Redesigning an antibody Fv against NAD kinase

The target is NAD kinase (nadK) from Syntrophomonas wolfei subsp. wolfei: MKIILVNNRFKENTEKKAQEIAGQLSALNVEVIIDNGLDEPYAGTVDFIMVLGGDGTMLRAARRYGQRAIPVLGVNMGTVGFLSNIEINELAEYLPLILREEYSLEARMMLEVAVFQQQSLLTRVFCLNELLLRSNSPRMLSFALEISGQKLEPYRGDGLIVSTTTGSTAYSLSAGGPIADPQLDAFIVTPVASHIINKRPLVVSPEREISLHLLEEREAIIGIDGQIKMDFGAENRVLIKRAPHPLLMVNLKAKPFFTSIDRSLQRQ

The starting antibody Fv is: VH: QVQLVESGGGVVQPGRSLRLSCTASGFTFSNYGVHWVRQAPGKGLEWVAAISYEGSNKYYAESVKGRFTISRDNSKNILFLQMDSLRLEDTAVYYCAKDHLWFGKSSYGMDVWGQGTLVTFSS VL: DIQMTQSPSSVSASVGDRVTITCRASQGISSWLAWYQQKPGKAPKLLIYAARSLQSGVPSRFSGSGSGSDFTLTISSLQPEDFATYYCQQANSYPLTFGGGTKVEHK

This is the structural model for those sequences.
Amino acid sequence: MKIILVNNRFKENTEKKAQEIAGQLSALNVEVIIDNGLDEPYAGTVDFIMVLGGDGTMLRAARRYGQRAIPVLGVNMGTVGFLSNIEINELAEYLPLILREEYSLEARMMLEVAVFQQQSLLTRVFCLNELLLRSNSPRMLSFALEISGQKLEPYRGDGLIVSTTTGSTAYSLSAGGPIADPQLDAFIVTPVASHIINKRPLVVSPEREISLHLLEEREAIIGIDGQIKMDFGAENRVLIKRAPHPLLMVNLKAKPFFTSIDRSLQRQ
Amino acid sequence: QVQLVESGGGVVQPGRSLRLSCTASGFTFSNYGVHWVRQAPGKGLEWVAAISYEGSNKYYAESVKGRFTISRDNSKNILFLQMDSLRLEDTAVYYCAKDHLWFGKSSYGMDVWGQGTLVTFSS
Amino acid sequence: DIQMTQSPSSVSASVGDRVTITCRASQGISSWLAWYQQKPGKAPKLLIYAARSLQSGVPSRFSGSGSGSDFTLTISSLQPEDFATYYCQQANSYPLTFGGGTKVEHK
């Protein structure tokens, strides 16, 4: 059995704990690859991914490995978020179940984001939470949104968020979007400081294609999961679809989403 | 540098067929929706047909639906209009035009136009 | 089909005049309106798209306004090269439709 341990390279206690866990797994004849974010993603075949840290570390793991259909377990190392399943002090208790593959999987929709510059594909990324389009100056944006070729009235304001249901508790929520059940597949389209009164958040079928482009020359930014940032201007366009594969999240311990909402949001 | 050139216009008899072509250069043709627009002598502009950048969506004015067929060959950078069952009211200069928006499946305006090709009828 | 009604059908004006052309849609088209200029024997030229967005290379004396059903093209100070016919065009939904045109001619 081969496992990837994903940790955060900027937190020394997570690195020490990852080495400790790797030693325990090696003693059980488990091959361990550590991904601390410094190297390219491991390209070889693996059976399982263990994420040591909070939601941010999970977002990076999802972007790196989410399209490979590998089970991913979130292990909380301090602050409880939305994406961890067990606590670090429970890992020894659940390790036998992990090794015997005695767990359920929960599918979480991801976004496929293609960004173009002057008609050429600049990058293609997959993300778990959201794409953010926002102004990078004091001036508001004027931009077009298409949903499966259907144009809405132009947006005017600070920007727009296109999120998954998993991302509904992230930036989309702060911008006035709804909290969504992460078991649903949908896009949530949330305006940011809209000047247009009738622009409300939209919940959109995951089968739709979404595109964005500026109607006037302005300095803007595309943000991905709050962790990747790129310049965006009048010569750029973004296309968003449901990613081919969902993130497969491991469920070892029941985590009731609805009864934990207030506690999880207070930690944000 | 960005150019559209129509061809295939001429004098025809009513009820016959004619095929117009539009050759594109100086831009990536396959990134854009394209249109046919016509203008009868001394009259205003009339939109005729459009096709999406990948060729999957086709749209027609009611006056030509069932008689005209729009198509494109992205490997050769050519737009076509097959005009069947021609009528006297189809007399016009026919323009091809590029939509402003790359990779769009809807129209944002037509920013580059050809010079036009004339379709008329013999008596 | 969405009908586009332009007025006036013609305008007599002098160089330096402010010229205003209106366009009305038979139903709401949001801001999805384009304006074109056409000179005799020439293809149309795009001036404005999305009601108010100025096309690259178009002089700033041209401006567009309006949303919903009522739209205006304004030439703030008419120049000799602006004598032409102007068309509006809705781009809200297929089939696309043009207005009847407004001829701006020398007084």
């Amino acid at each position: 059995m081969k496992i990837i341990l994903v940790n955060n390279r900027f937190k020394e206690n997570t690195e020490k704990k990852a080495q400790e866990i790797a030693g325990q797994l090696s003693a059980l004849n488990v091959e361990v690859i550590i991904d601390n974010g410094l190297d390219e993603p491991y390209a070889g075949t693996v059976d399982f991914i263990m994420v040591l840290g909070g939601d941010g570390t999970m977002l990076r793991a999802a972007r790196r490995y989410g399209q490979r259909a590998i089970p991913v377990l979130g292990v909380n190392m301090g602050t409880v978020g939305f994406l961890s399943n067990i606590e670090i002090n429970e890992l020894a208790e659940y390790l036998p179940l992990i090794l015997r593959e005695e767990y359920s999987l929960e599918a979480r929709m991801m976004l496929e984001v293609a960004v173009f510059q002057q008609q050429s594909l600049l990058t293609r990324v997959f993300c778990l939470n959201e794409l953010l389009l926002r102004s990078n100056s004091p001036r508001m944006l004027s931009f077009a949104l298409e949903i499966s070729g259907q144009k809405l009235e132009p947006y005017r304001g600070d920007g727009l968020i296109v999120s998954t249901t998993t991302g509904s508790t992230a930036y989309s929520l702060s911008a006035g979007g709804p909290i969504a059940d992460p078991q649903l597949d949908a896009f949530i389209v949330t305006p940011v400081a809209s000047h247009i009164i009738n622009k409300r958040p939209l919940v959109v079928s995951p089968e739709r294609e979404i595109s964005l482009h500026l109607l006037e020359e302005r300095e803007a930014i595309i943000g991905i999961d709050g962790q990747i940032k790129m310049d965006f201007g009048a010569e750029n366009r973004v296309l968003i679809k449901r990613a081919p594969h969902p993130l497969l999240m491991v469920n070892l311990k029941a985590k009731p989403f609805f009864t934990s909402i207030d506690r999880s949001l207070q930690r944000q | 540098q960005v150019q559209l050139v129509e061809s295939g216009g001429g004098v025809v008899q009513p009820g016959r067929s004619l095929r117009l072509s539009c050759t594109a250069s100086g831009f990536t043709f396959s990134n854009y929706g394209v249109h046919w627009v016509r203008q009868a002598p001394g009259k205003g502009l009339e939109w005729v047909a459009a096709i999406s950048y990948e060729g999957s969506n086709k749209y027609y004015a009611e006056s030509v639906k069932g008689r005209f067929t729009i198509s494109r060959d992205n490997s050769k950078n050519i737009l076509f209009l097959q005009m069947d069952s021609l009528r006297l009211e189809d007399t016009a200069v026919y323009y091809c035009a590029k939509d402003h928006l790359w990779f769009g499946k809807s129209s944002y305006g037509m920013d580059v136009w050809g010079q036009g090709t004339l379709v008329t009828f013999s008596s | 089909d969405i009908q586009m009604t332009q007025s006036p059908s013609s305008v007599s004006a002098s160089v330096g005049d402010r010229v205003t052309i209106t366009c009305r849609a038979s139903q709401g088209i949001s801001s999805w309106l384009a304006w074109y200029q056409q000179k005799p024997g020439k293809a149309p030229k795009l001036l404005i798209y999305a009601a108010r967005s100025l096309q690259s290379g178009v002089p700033s004396r041209f401006s567009g306004s309006g949303s919903g059903s009522d739209f205006t093209l304004t030439i703030s100070s008419l120049q000799p090269e602006d004598f032409a016919t102007y068309y509006c065009q809705q781009a809200n939904s297929y089939p696309l439709t043009f207005g009847g045109g407004t001829k701006v001619e020398h007084k």

All structures and outcomes here are computer predictions, with nothing measured in a lab.

Is a variant with H:N31Q and H:K105R better, worse or the same as the start (H: and L: mark the sequentially numbered heavy and light chains; target residues have no prefix)? The same: predicted binding is equally poor. The substitutions lengthen an amide side chain in CDR-H1 and exchange one positive group for another in CDR-H3. Neither design settles into a reliable position on the target, so the start remains the parent sequence, the one on which the next round builds.

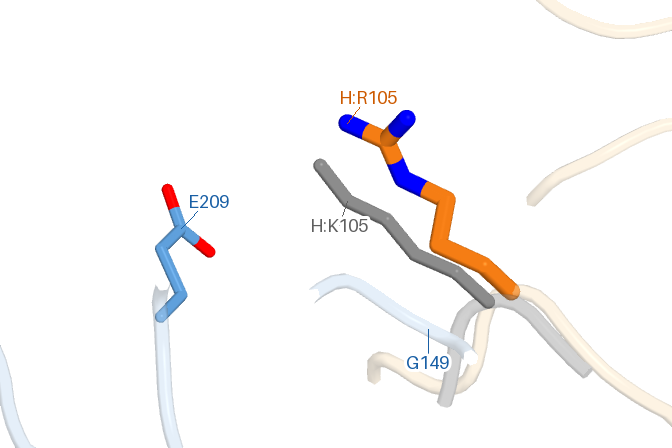
H:K105R with the old side chain in gray, the new one in orange, and target residues Gly149 and Glu209 in blue. Only one of the repeated predictions is pictured each time, with dashes for its possible hydrogen bonds; the text follows the consensus of the predictions, so the two can differ.

What is the net effect of combining H:Y32F, H:H100Q and H:K105R? None is predicted. Removing a hydroxyl in CDR-H1 and replacing a CDR-H3 imidazole with an amide, alongside the arginine, leaves the design just as poor. There are no trustworthy contacts to interpret, and the parent sequence stays.

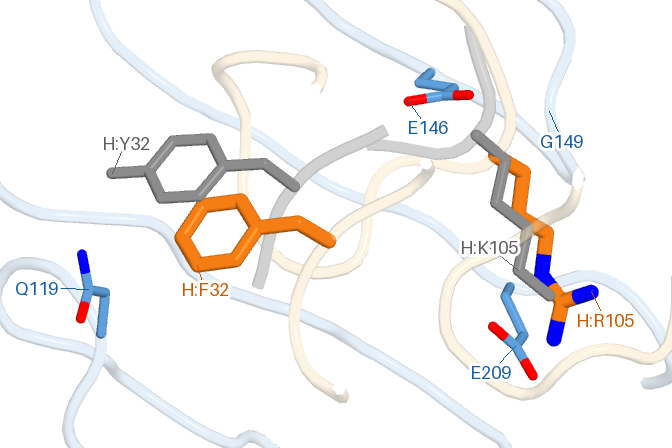
H:K105R and H:Y32F with target residues Gln119, Glu146, Gly149 and Glu209.

Is binding impaired by H:L101F together with H:K105R? No, it is predicted to be enhanced, and both substitutions enter the parent sequence. CDR-H3 gains an aromatic ring and a guanidinium group. The antibody's placement is still uncertain, however, so contacts cannot explain the gain or divide the credit.

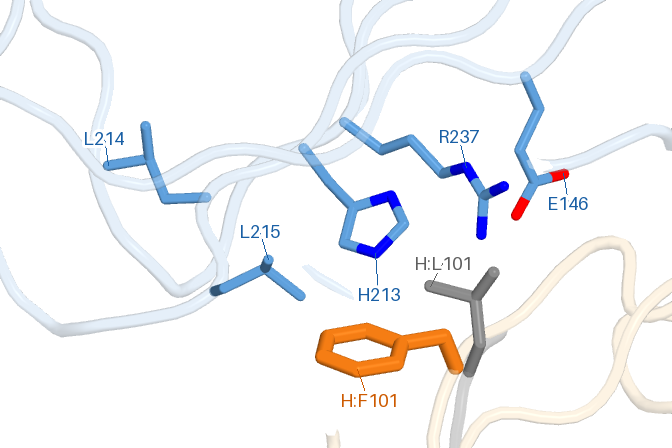
H:L101F with target residues Glu146, His213, Leu215 and Arg237.

Do H:F101L and L:Y94F leave binding intact? Yes, and they are predicted to improve it, so both are carried forward. A defined binding pose now appears, with the restored H:Leu101 making hydrophobic contact with Leu215. L:Phe94, in CDR-L3, has no consistent contact with the target. Leucine may fit better than the ring, or losing the light-chain hydroxyl may help indirectly, but this round cannot separate the two.

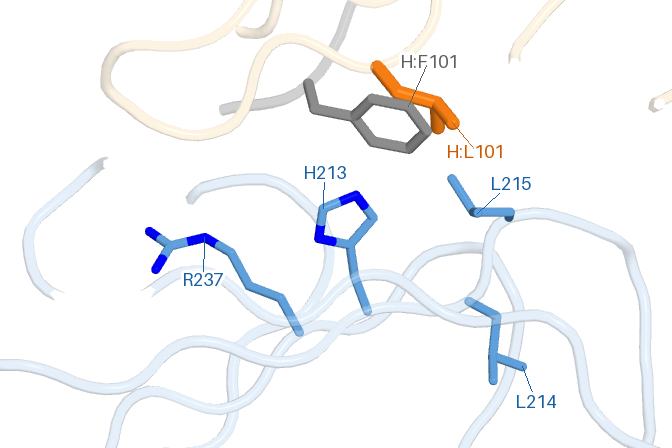
H:F101L with target residues His213, Leu214, Leu215 and Arg237.

After H:G104S and L:F94Y, does binding go down? No, it stays about level in the prediction. Where the CDR-H3 glycine had no lasting contact, serine hydrogen-bonds to Glu146, while L:94 makes no steady contact with either ring. The pose also shifts: H:Asn31 loses its hydrogen bonds to Gln118 and Gln119, and H:Tyr53 comes away from Gln119. The gain and losses may cancel, and the parent sequence is unchanged.

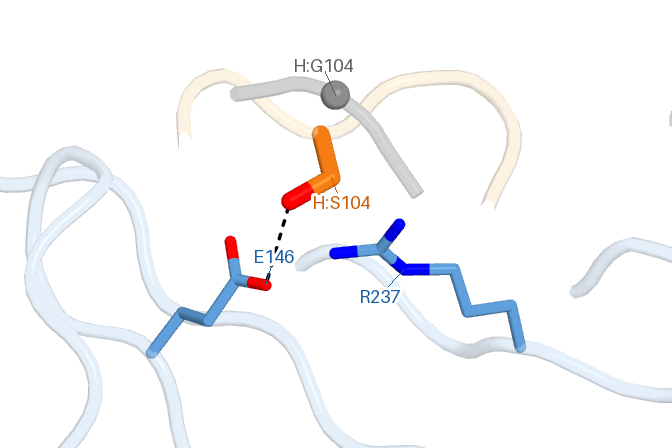
H:G104S with target residues Glu146 and Arg237.

Is the variant with H:W102Y and L:S53T better, worse or the same? It is predicted to be far worse, and is dropped. In the parent sequence, H:Trp102 in CDR-H3 only grazes Gln119, while L:Ser53 in CDR-L2 rests against Glu216 and hydrogen-bonds to it. With a smaller aromatic group at one site and an extra methyl at the other, the defined pose disappears. Either substitution, or both, could be responsible.

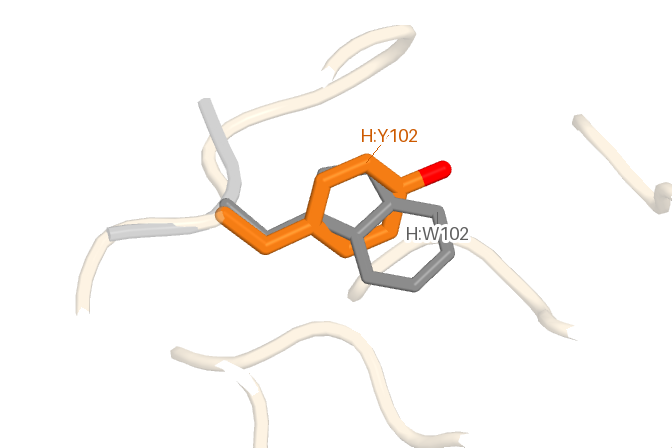
H:W102Y, with no target residue close enough to draw.

What is the net effect of H:Y32F alone? A large loss in predicted binding, so tyrosine stays. H:Tyr32 hydrogen-bonds to Gln118, and with phenylalanine the antibody can no longer be placed reliably. Since only a hydroxyl is removed, this version of the interface seems to lean heavily on that polar link from CDR-H1.

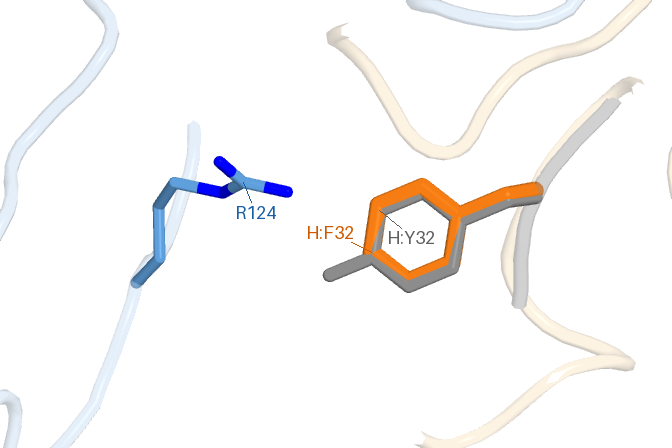
H:Y32F with target residue Arg124, the old binder laid onto the new pose.

Is binding impaired by H:S107N plus L:F94Y? Yes, the predicted damage is severe, and neither is kept. H:Ser107 in CDR-H3 hydrogen-bonds to Lys151 through its backbone, whereas the variant has no dependable pose. Asparagine has the same backbone atoms, but its larger side chain might disturb the loop. That is only a guess, because the CDR-L3 substitution could also act indirectly.

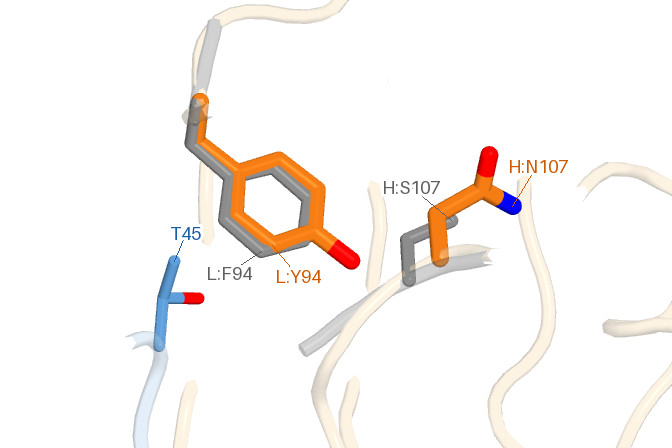
H:S107N and L:F94Y with target residue Thr45, the old binder laid onto the new pose.

Do H:W102Y, H:G104S and L:S53T together leave binding intact? Yes, and they are predicted to improve it, so all three join the parent sequence. Where tryptophan only brushed Gln119, H:Tyr102 nestles against Phe116, Gln118, Gln119 and Arg237. It hydrogen-bonds to the Gln118 backbone, and its own backbone bonds to Arg237. H:Ser104 adds a hydrogen bond to Glu146, and L:Thr53 bonds to the Leu215 backbone in place of serine's contacts with Glu216. Elsewhere, H:Tyr32 engages Gln119 and H:Leu101 meets Arg237, while H:Asn31 gives up earlier contacts with Gln118 and Gln119.

This variant differs from the much poorer one in round six only by H:G104S, so the serine matters greatly in this setting. Yet it brought no gain alongside L:F94Y in round five. Its link to Glu146 may hold CDR-H3 in a position that pays off only with suitable partners.

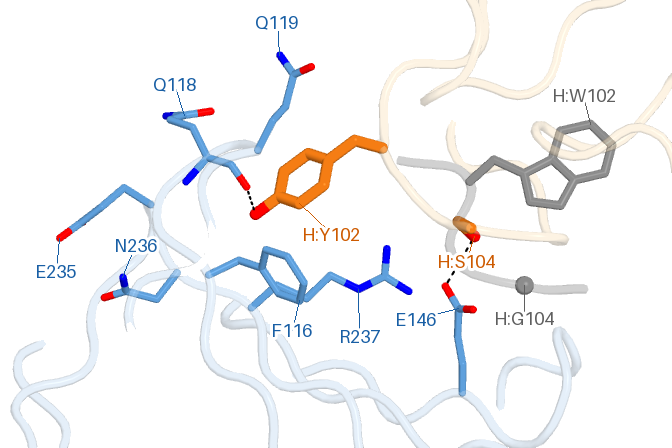
H:W102Y and H:G104S with target residues Phe116, Gln118, Gln119, Glu146 and Arg237, the old binder laid onto the new pose.

After H:Y32F and H:Y102W, does binding go down? No, it is predicted to stay about level, and the parent sequence stands. H:Phe32 loses the hydrogen bond to Gln119 but still lies against it. H:Trp102 keeps the bond to the Gln118 backbone and touches Gln118, Gln119, Glu235 and Arg237. New packing also appears, including H:Leu101 on His213 and L:Trp32 on Leu152. The hydroxyl that was so costly to remove in round seven now looks dispensable, perhaps because CDR-H3 carries more of the interface.

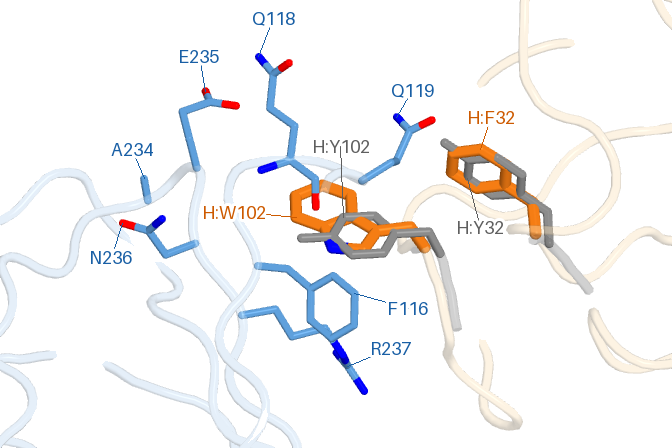
H:Y102W and H:Y32F with target residues Phe116, Gln118, Gln119, Glu235 and Arg237.

Is the H:L101I variant better, worse or the same? About the same in predicted binding, so leucine is retained. Moving the side chain's branch point trades contact with Arg237 for contact with His213. Next door, H:Tyr102 leaves Gln118 and hydrogen-bonds to the backbones of Glu235 and Arg237. This patch appears to accept either aliphatic shape by exchanging contacts.

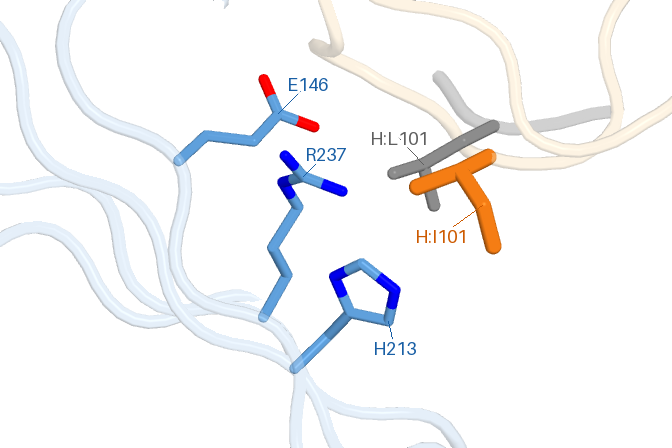
H:L101I with target residues Glu146, His213 and Arg237.

What is the net effect of H:Y102W with L:T53S? Probably a loss in predicted binding, and the pair is not adopted. L:Ser53 preserves the bond to the Leu215 backbone. H:Trp102 still meets Phe116, Gln118 and Arg237 and adds Asn236, but lacks tyrosine's contact with Gln119 and its bond to the Gln118 backbone. The backbone of H:Phe103 also loses its bond to Arg237. Those missing bonds may matter, although tryptophan was tolerated in round ten and cannot take the blame alone.

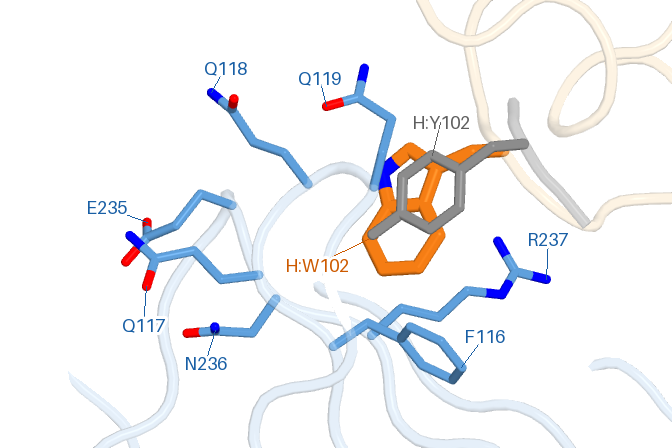
H:Y102W with target residues Phe116, Gln118, Gln119, Asn236 and Arg237.

Is binding impaired by L:W32D? Yes, it is predicted to fall sharply, so tryptophan stays. This CDR-L1 residue spreads its ring across Lys151, Pro154 and Leu215, and with aspartate no convincing pose remains. A negative charge near lysine might look attractive, but a short carboxylate probably cannot replace a broad surface that covers proline, leucine and the lysine's hydrocarbon stem.

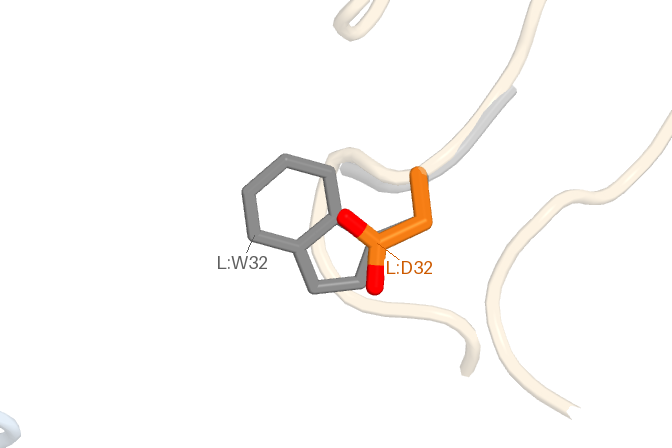
L:W32D, the old binder laid onto the new pose, with no target residue close enough to draw.

Do H:Y32F and H:V34M leave binding intact? Yes, predicted binding is essentially untouched, and the parent sequence is kept. H:Phe32 again lies against Gln119 without a hydrogen bond, and neither valine nor methionine at H:34, also in CDR-H1, touches the target consistently. H:Thr28 gains a bond to Gln119 and H:Tyr102 one to the Glu235 backbone. These may offset the loss of H:Phe103's backbone bond to Arg237 and H:Tyr108's packing against Glu146.

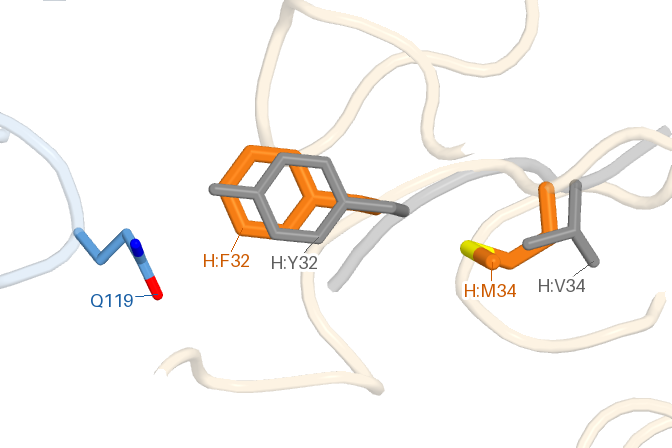
H:Y32F and H:V34M with target residue Gln119.

The best design overall comes from round nine and differs from the start by H:W102Y, H:G104S, H:K105R, L:S53T and L:Y94F. It is predicted to bind far better than the start, although its modelled interface is still weak.

Its sequence is: VH: QVQLVESGGGVVQPGRSLRLSCTASGFTFSNYGVHWVRQAPGKGLEWVAAISYEGSNKYYAESVKGRFTISRDNSKNILFLQMDSLRLEDTAVYYCAKDHLYFSRSSYGMDVWGQGTLVTFSS VL: DIQMTQSPSSVSASVGDRVTITCRASQGISSWLAWYQQKPGKAPKLLIYAARTLQSGVPSRFSGSGSGSDFTLTISSLQPEDFATYYCQQANSFPLTFGGGTKVEHK

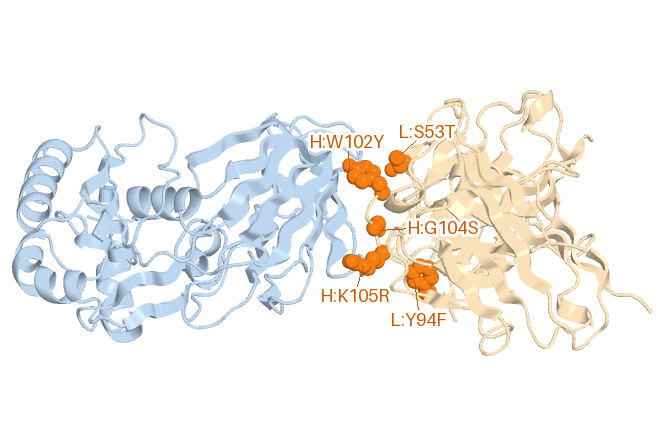
The final complex, with the target pale blue, the binder pale orange and the side chains that differ from the start as orange spheres.

For this target, the predictions favor an interface led by CDR-H3. They point to an aliphatic residue at H:101, either leucine or isoleucine, and aromatic rings at H:102 and H:103 against the strands bearing Phe116, Arg237 and Leu239. Tyrosine at H:102 and threonine at L:53 are favored when accompanied by a small hydrogen-bond donor, serine, at H:104 facing Glu146. Further along the loop, H:Arg105 forms a salt bridge with Glu209, H:Ser106 and the H:Ser107 backbone bond to Lys151, and H:Tyr108 bonds to Glu146, though no round isolates the value of these contacts.

On the light chain, the predictions favor a large aromatic at L:32 over Lys151, Pro154 and Leu215. At H:32, tyrosine is the safer ring beside Gln118 and Gln119, since phenylalanine is tolerated in a defined pose only once CDR-H3 is better engaged. The things to avoid are aspartate at L:32, H:S107N paired with L:F94Y, and H:W102Y with L:S53T while H:104 is still glycine. Even conservative substitutions here need to be judged in the sequence that will carry them.